User: The target is a pathogenicity island protein from Staphylococcus.

Target sequence: MNQQKLEILTLISYQLRKSVNDQYESYEHTVTENGKETTYQVNREQHLEEVMKWATQQLKNNFEIGE

Starting nanobody sequence: EVQLVESGGGLVQPGRSLTLSCAASGFTASFFSTGWYRQAPGKQRELVAAIKGDSTNYADSVKGRFTISRDNAKNSIYLQMNSLRPEDTALYYCALRLDSSWNSPSSGIYYWGQGTQVTVSS

The predicted pose of the binder on its target:
């Protein structure tokens, strides 16, 4: 496994552990559209779903792990 | 542990230049989307410039005046701000964006630094 892939896995692991440990009622998320950002609060279920989407996308983009 | 530490803010006169620095730790900045954001009093935080790999993206209001760059050896991200205007006055944040896309609309989870103040005034 090359160095770049290892660094990507390291951040995925860190964010997953952080998401398990951060037990809050709400989490700040940001939508960026045309250089404008809107912040909004999401519940834990929505937060964990976004973390999983992000992690899955990193695996797809950097390791060619499918669909 | 992810950390982002900004520096280089200050008080400058209009038309002058300033360079902001962001020291990143806990991740390799060249592998992920990072950038500079700013928030003026009473306004929402807005994207200023972002970089991922060799691709860059700028807010329309700063194109031609600001340049984002990255020094991979120092794991640091910079914002060169030229021709500063009073409306550039803001708290500037370095950020790591957990997102697979540069394109809007996109949703992201951010790691933020503490910010560095830039004030452009006579």
């Amino acid at each position: 496994m090359n160095q770049q892939k290892l660094e990507i896995l390291t951040l995925i692991s860190y964010q997953l552990r952080k998401s398990v440990n951060d037990q809050y009622e709400s989490y700040e998320h940001t939508v960026t559209e045309n250089g404008k950002e809107t912040t909004y609060q999401v519940n834990r279920e929505q937060h964990l779903e976004e973390v999983m989407k992000w992690a899955t996308q990193q695996l797809k983009n950097n390791f060619e792990i499918g669909e | 542990e992810v950390q982002l530490v900004e520096s280089g803010g200050g008080l400058v006169q209009p038309g002058r230049s300033l360079t902001l620095s962001c020291a990143a730790s806990g991740f390799t900045a060249s592998f992920f989307s990072t950038g500079w954001y700013r928030q003026a009093p009473g306004k929402q935080r807005e994207l200023v410039a972002a970089i991922k790999g060799d691709s860059t993206n700028y807010a329309d209001s700063v194109k031609g005046r600001f340049t984002i760059s990255r020094d991979n050896a120092k794991n640091s991200i910079y914002l060169q701000m030229n021709s500063l205007r009073p409306e550039d006055t803001a708290l500037y944040y370095c950020a790591l964006r957990l997102d697979s896309s540069w394109n809007s609309p996109s949703s992201g989870i951010y790691y933020w630094g503490q910010g560095t103040q830039v004030t452009v005034s006579s």

Advisor: All structures and binding changes here are computed predictions, not laboratory measurements.

User: Would Ser107Pro with Tyr110Phe, numbering sequentially along each chain, be a step backward for this binder?

Advisor: No, the prediction is more like standing still. These CDR3 substitutions stiffen the backbone and remove a ring hydroxyl, respectively. Neither design settles convincingly on the target, so there are no contacts to compare, and the starting design remains the running best.

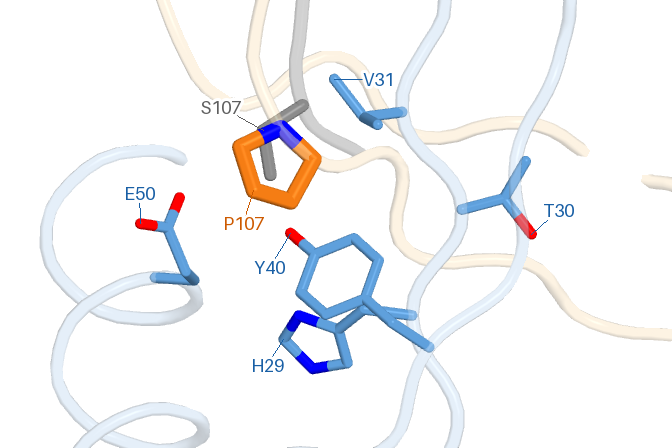
Ser107Pro, with the old side chain gray, the new one orange, and target His29, Thr30, Val31, Tyr40 and Glu50 blue. Each close-up shows one of several predicted models, with close polar atoms joined by dashes; only those that persist from model to model count as bonds in the text.

User: Estimate whether Phe32His improves, impairs, or maintains binding.

Advisor: It likely impairs binding. A hydrophobic ring in CDR1 becomes smaller and more polar. That may cost useful nonpolar surface, but neither design has a reliable pose to confirm it. Phe32 stays.

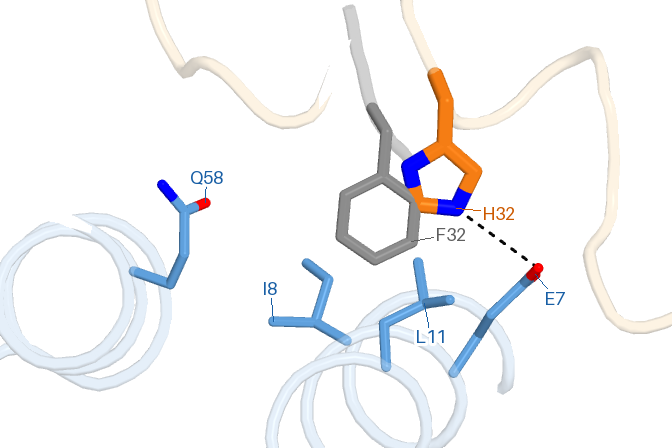
Phe32His beside target Glu7, Ile8, Leu11 and Gln58.

User: So if I introduce Leu98Met, does binding go down?

Advisor: No, predicted binding goes up, and this becomes the running best. The binder now takes a definite position, with Met98 in CDR3 resting against target Leu11 and Trp54 and hydrogen bonding through its backbone to that tryptophan. A flexible, nonpolar side chain plausibly suits this hydrophobic patch on the target's helices, though that doesn't explain why leucine fares worse here.

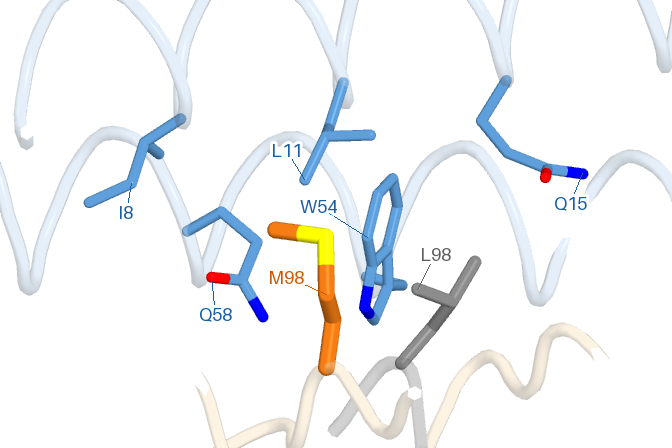
Leu98Met among target Ile8, Leu11, Gln15, Trp54 and Gln58.

User: Is the variant with Phe31Tyr, Arg97Leu and Ser100Trp a stronger binder?

Advisor: No, it's predicted to be far weaker. In the running best, Phe31 in CDR1 lies against target Gln3, Gln4 and Glu7. In CDR3, Arg97 hydrogen bonds to target Thr32, and Ser100 grazes target Trp54, Gln57 and Gln58. The variant has no dependable pose. Losing arginine's hydrogen bond or crowding in a tryptophan could each hurt, but their effects can't be separated.

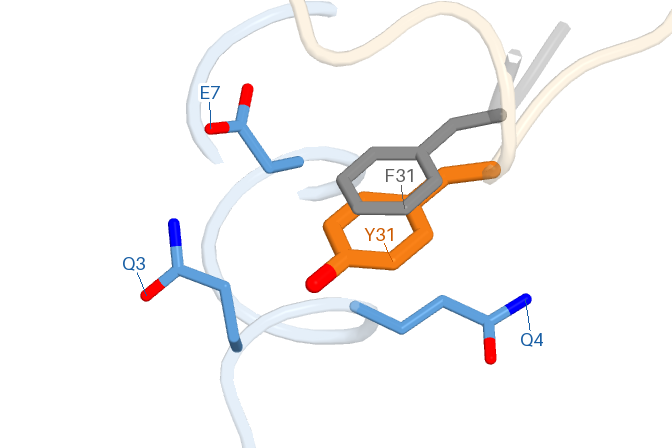
Phe31Tyr beside target Gln3, Gln4 and Glu7.

User: Would Phe31Arg be a step backward?

Advisor: Yes, modelled binding worsens. Binder Phe31 covers the start of a target helix, and its backbone hydrogen bonds to target Gln4. Arginine might seem a good partner for target Glu7, but the binder's placement becomes uncertain, leaving no evidence of a salt bridge.

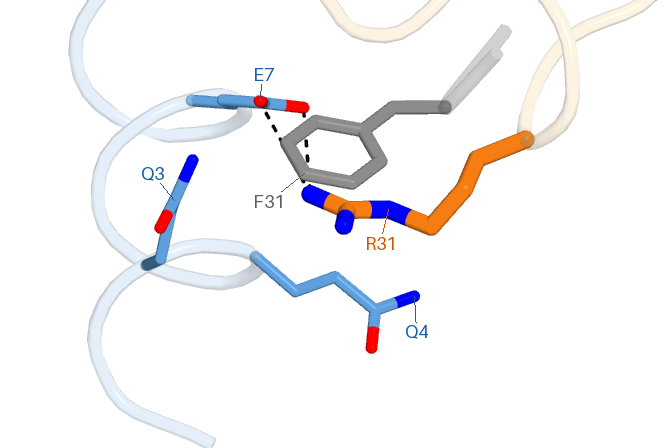
Phe31Arg with target Gln3, Gln4 and Glu7.

User: Estimate what Phe31Leu with Ser101Thr does to binding.

Advisor: The pair likely impairs it, and the pose is no longer clear. Leucine keeps binder position 31 hydrophobic but lacks the flat ring. Threonine adds a methyl group in CDR3, where Ser101 hydrogen bonds to target Asn61. Either change of shape could be responsible.

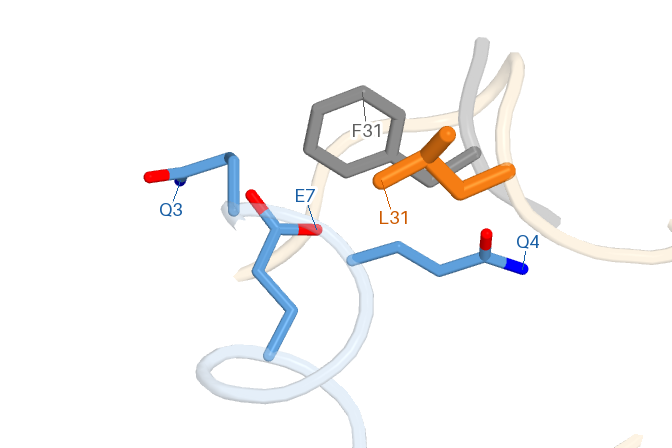
Phe31Leu near target Gln3, Gln4 and Glu7.

User: If I introduce Thr28Arg, Phe32Tyr and Gly108His, does binding go down?

Advisor: Yes, it's expected to drop. In CDR1, Thr28 hydrogen bonds to target Glu7 through both backbone and side chain, while Phe32 nestles against target Glu7, Ile8 and Leu11. Gly108 in CDR3 just reaches target Thr30. All three substitutions add bulk, and the variant can't be placed reliably, so none can be singled out.

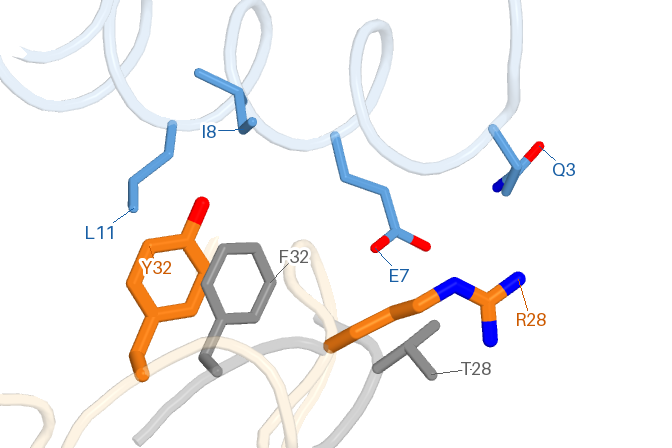
Phe32Tyr and Thr28Arg with target Gln3, Glu7, Ile8 and Leu11.

User: Is the Thr28Lys and Met98Asn variant a stronger binder?

Advisor: No, it's computed to be much weaker, with no settled pose. Lysine removes the binder hydroxyl that bonds to target Glu7, and asparagine puts a short, polar amide where methionine meets target Leu11 and Trp54. Both are plausible costs, and this round isolates neither.

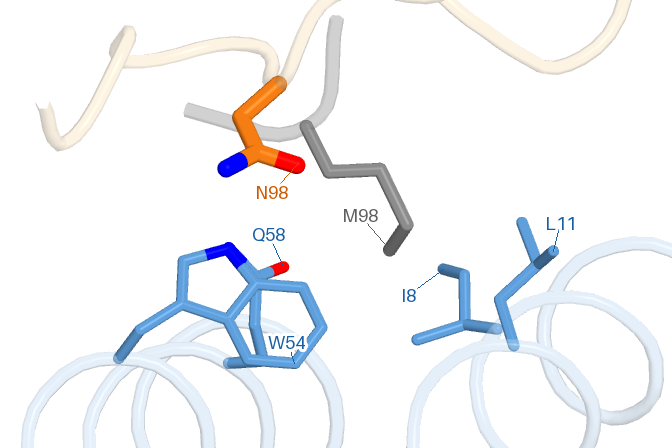
Met98Asn, with the variant laid onto the earlier design's pose, near target Ile8, Leu11, Trp54 and Gln58.

User: Would Ser106Thr set this binder back?

Advisor: No, predicted binding stays about level. Ser106 in CDR3 makes a backbone-to-backbone hydrogen bond with Thr32 on a target strand, whereas threonine only brushes target Val31 and Thr32. That bond appears dispensable. The running best still carries Leu98Met alone.

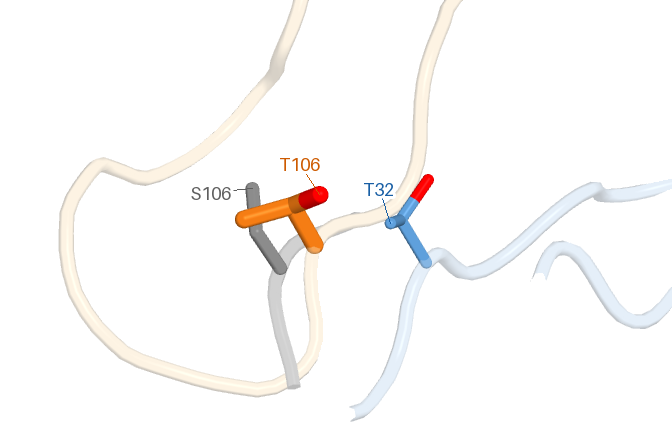
Ser106Thr next to target Thr32.

User: Estimate whether Met98Phe improves, impairs, or maintains binding.

Advisor: It likely impairs binding. Methionine's fit against target Leu11 and Trp54 gives way to an uncertain pose. Being hydrophobic is apparently not enough at binder position 98, where a broad, rigid ring may fit less well than an aliphatic chain.

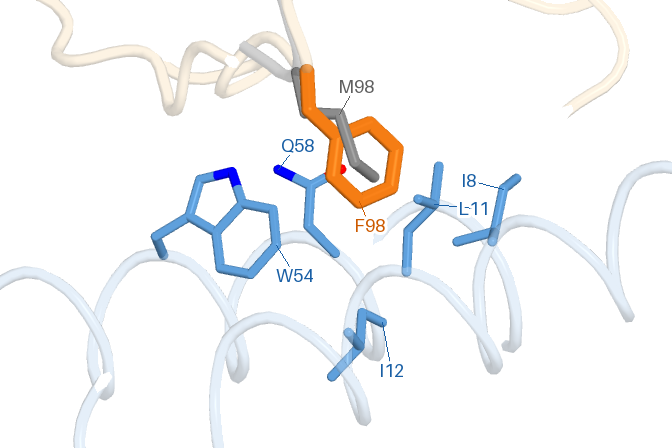
Met98Phe among target Ile8, Leu11, Ile12, Trp54 and Gln58.

User: So if I introduce Phe31Asn, does binding go down?

Advisor: Yes, it drops in the prediction. A small amide replaces the binder ring that lies on target Gln3, Gln4 and Glu7, and no trustworthy pose emerges. This running best seems to depend on that ring's packing, so Phe31 stays.

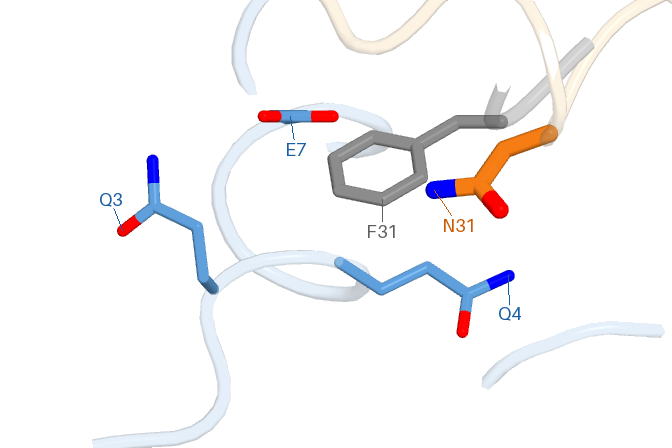
Phe31Asn beside target Gln3, Gln4 and Glu7.

User: Does Ser107Pro with Tyr110Phe make a stronger binder now that Met98 is present?

Advisor: Yes, it's predicted to be stronger, and both join the running best. Ser107 only skims target Thr30, while proline also lightly touches target Val31 and Glu50. Phe110 gives up tyrosine's hydrogen bonds to target Thr32 and Glu37, stays against target Thr30, and gains a backbone hydrogen bond to target Gln15.

Elsewhere, binder Val2 meets target Leu11, framework Tyr37 hydrogen bonds to target Glu37, and binder Gly108 pairs backbones with target Thr30. Binder Phe31 and Tyr111 lose their hydrogen bonds to target Gln4 and Gln15, respectively, and binder Trp102 leaves target Gln57. The same pair makes little difference in the starting design, so its benefit seems to depend on the rest of the loop.

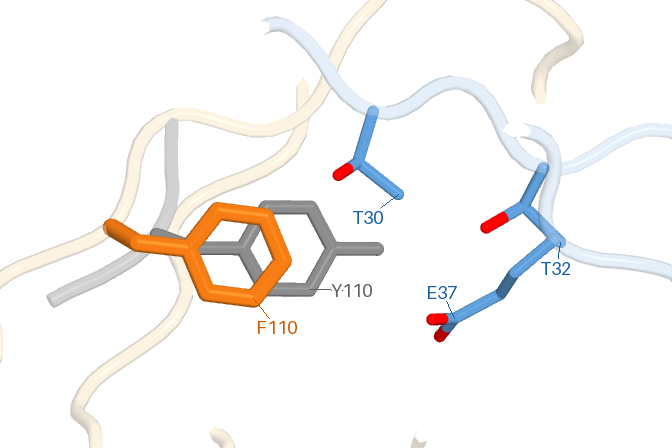
Tyr110Phe with target Thr30, Thr32 and Glu37.

User: Would Phe31Asn, Pro105Gly and Ile109Phe together be a step backward?

Advisor: No, they're a predicted step forward, and all three carry into the running best. In CDR3, Ile109 contacts target Gln15 and Trp54. Phenylalanine keeps those and extends to target His29, Glu50 and Val51, spanning helices and strand. The other substitutions shed contact: Asn31 retains only target Gln4, and Gly105 merely skirts the strand where proline leans on target Glu33.

Binder Met98 adds packing with target Tyr14 and Gln15 but loses its backbone bond to Trp54, and binder Ser101 bonds to target Asn61. The salt bridge from binder Arg97 to target Glu37 goes, as does the backbone bond from binder Asp99 to target Gln58. Better filling by Phe109 is a tempting explanation, but this round doesn't isolate it.

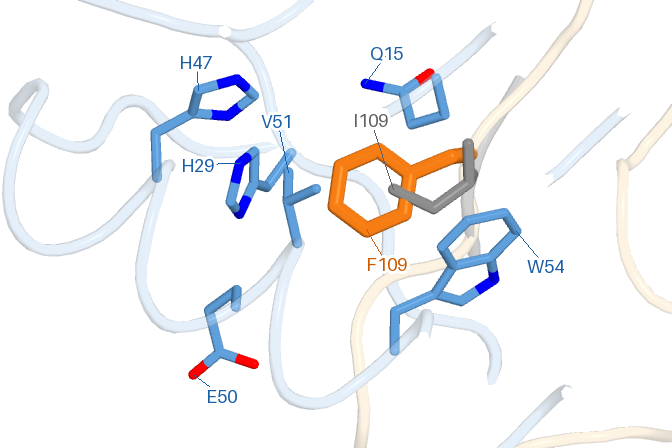
Ile109Phe among target Gln15, His29, His47, Glu50, Val51 and Trp54.

User: Estimate the effect of Phe109Leu on binding.

Advisor: It likely impairs binding severely. Phe109 fills the space bounded by target Gln15, His29, Glu50, Val51 and Trp54, and with leucine the binder has no well-defined position. This single change suggests that the running best relies on the ring's size and flat face, which would suit those aromatic neighbours.

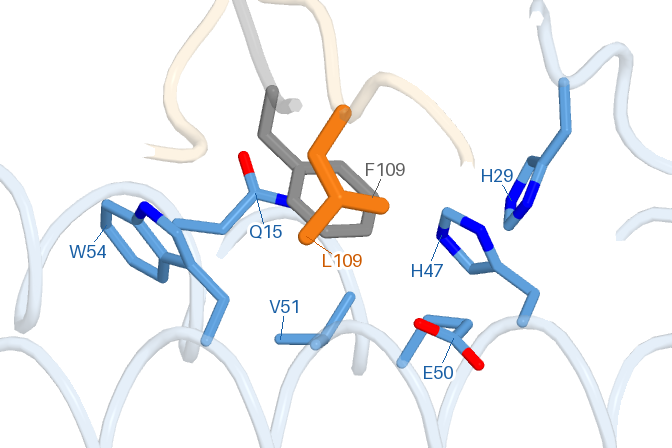
Phe109Leu with target Gln15, His29, His47, Glu50, Val51 and Trp54.

User: If I introduce Met98Leu, does binding go down?

Advisor: No, it holds steady in the prediction. Leucine contacts target Leu11, Tyr14, Gln15 and Trp54 just as methionine does, although binder Phe109 slips away from target Glu50. Methionine's earlier advantage seems to fade once other contacts support the loop. The running best keeps Met98.

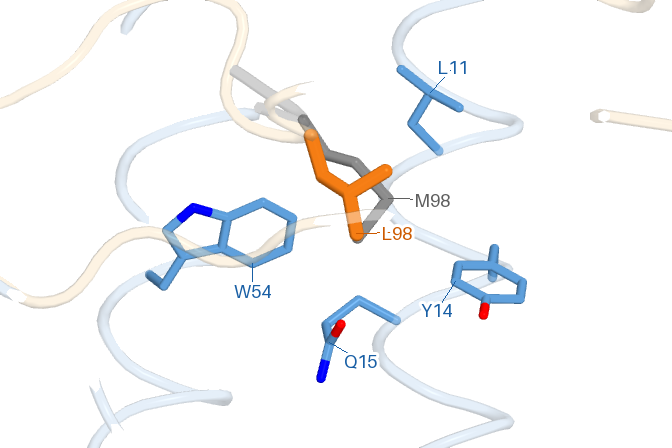
Met98Leu beside target Leu11, Tyr14, Gln15 and Trp54.

User: Is the Phe110Val variant a stronger binder?

Advisor: No, it's modelled as far weaker, and its placement is unresolved. In the running best, Phe110 only grazes target Thr30 and Glu37, so direct contacts don't explain so large a loss. The ring may support the shape of CDR3 in a way that a short, branched valine cannot.

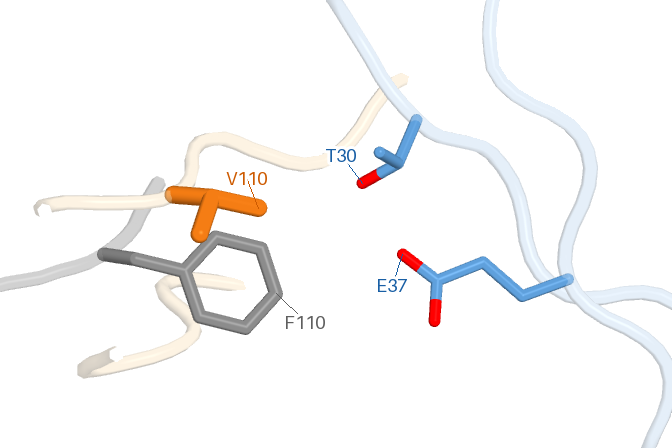
Phe110Val near target Thr30 and Glu37.

User: Would Gly108Ser be a step backward for this binder?

Advisor: No, it's a large predicted step forward and becomes the running best. Serine keeps glycine's backbone pairing with target Thr30. The gains lie elsewhere in CDR3, where Asp99 now hydrogen bonds to target Trp54 and Ser100 settles against target Ile8. Serine allows fewer backbone shapes than glycine, so it may steady the loop in a favorable one.

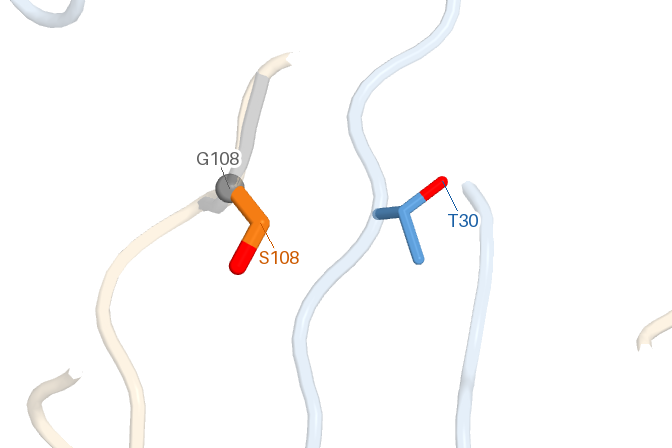
Gly108Ser next to target Thr30.

User: Estimate whether Ser100Gly improves, impairs, or maintains binding.

Advisor: It likely impairs binding, so Ser100 stays. Serine touches target Ile8 and hydrogen bonds to target Gln58 and Asn62, while glycine holds no consistent contact. Binder Phe27 gains packing on target Glu7, but binder Asp99 and Ser101 lose their bonds to target Trp54 and Asn61, and binder Pro107 leaves target Val31. Removing the side chain probably loosens the surrounding loop.

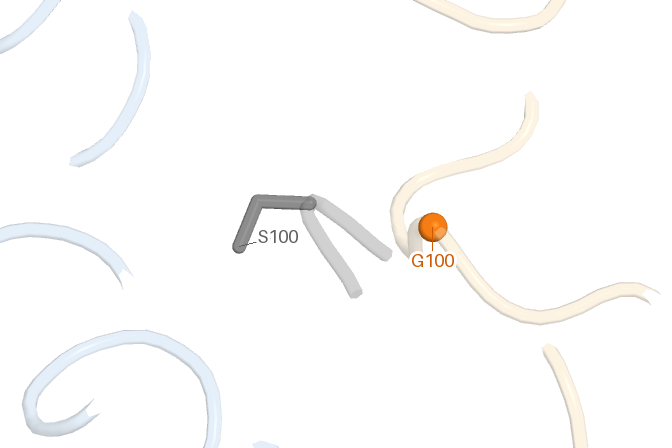
Ser100Gly, with the old binder laid onto the new pose and no target residue close enough to draw.

User: Which design is best overall?

Advisor: It carries Phe31Asn, Leu98Met, Pro105Gly, Ser107Pro, Gly108Ser, Ile109Phe and Tyr110Phe. It is predicted to bind far better than the start, with a confidently modelled interface.

Final sequence: EVQLVESGGGLVQPGRSLTLSCAASGFTASNFSTGWYRQAPGKQRELVAAIKGDSTNYADSVKGRFTISRDNAKNSIYLQMNSLRPEDTALYYCALRMDSSWNSGSPSFFYWGQGTQVTVSS

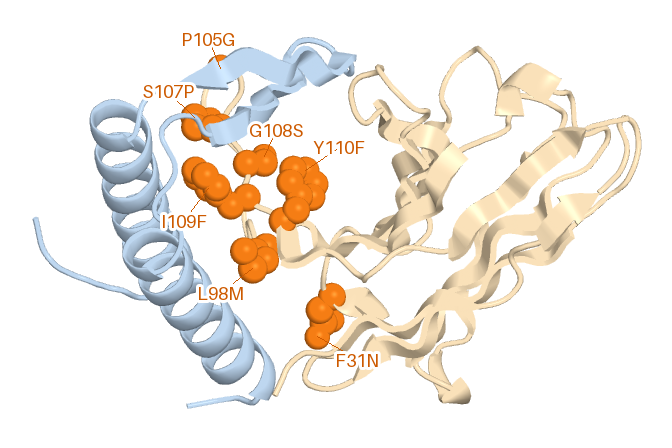
The whole final complex, with the target pale blue, the binder pale orange, and side chains that differ from the start as orange spheres.

User: What does this target want from a binder?

Advisor: The predictions favor a CDR3 that covers the helical surface around target Leu11 and Trp54, using methionine or leucine at binder position 98 and phenylalanine at 109. Along the target strand, they favor binder Pro107 against target His29 and Val31, binder Ser108 pairing backbones with target Thr30, and an aromatic ring at binder position 110.

Polar contacts surround that core. Binder Asp99 bonds to target Trp54, the small Ser100 and Ser101 reach target Gln58, Asn61 and Asn62, and binder Arg97 bonds to target Thr32. In CDR1, the favored design keeps Thr28 for target Glu7 and hydrophobic Phe32 for target Ile8 and Leu11. Framework Tyr37 and Leu47 meet target Glu37, and framework Gln44 bonds to target Thr39.

In the binder, the predictions disfavor histidine at 32, phenylalanine at 98, glycine at 100, and trading the rings at 109 or 110 for smaller aliphatic side chains. Position 31 depends on context: asparagine hurts alone in an earlier design, yet belongs to a later combination with better predicted binding.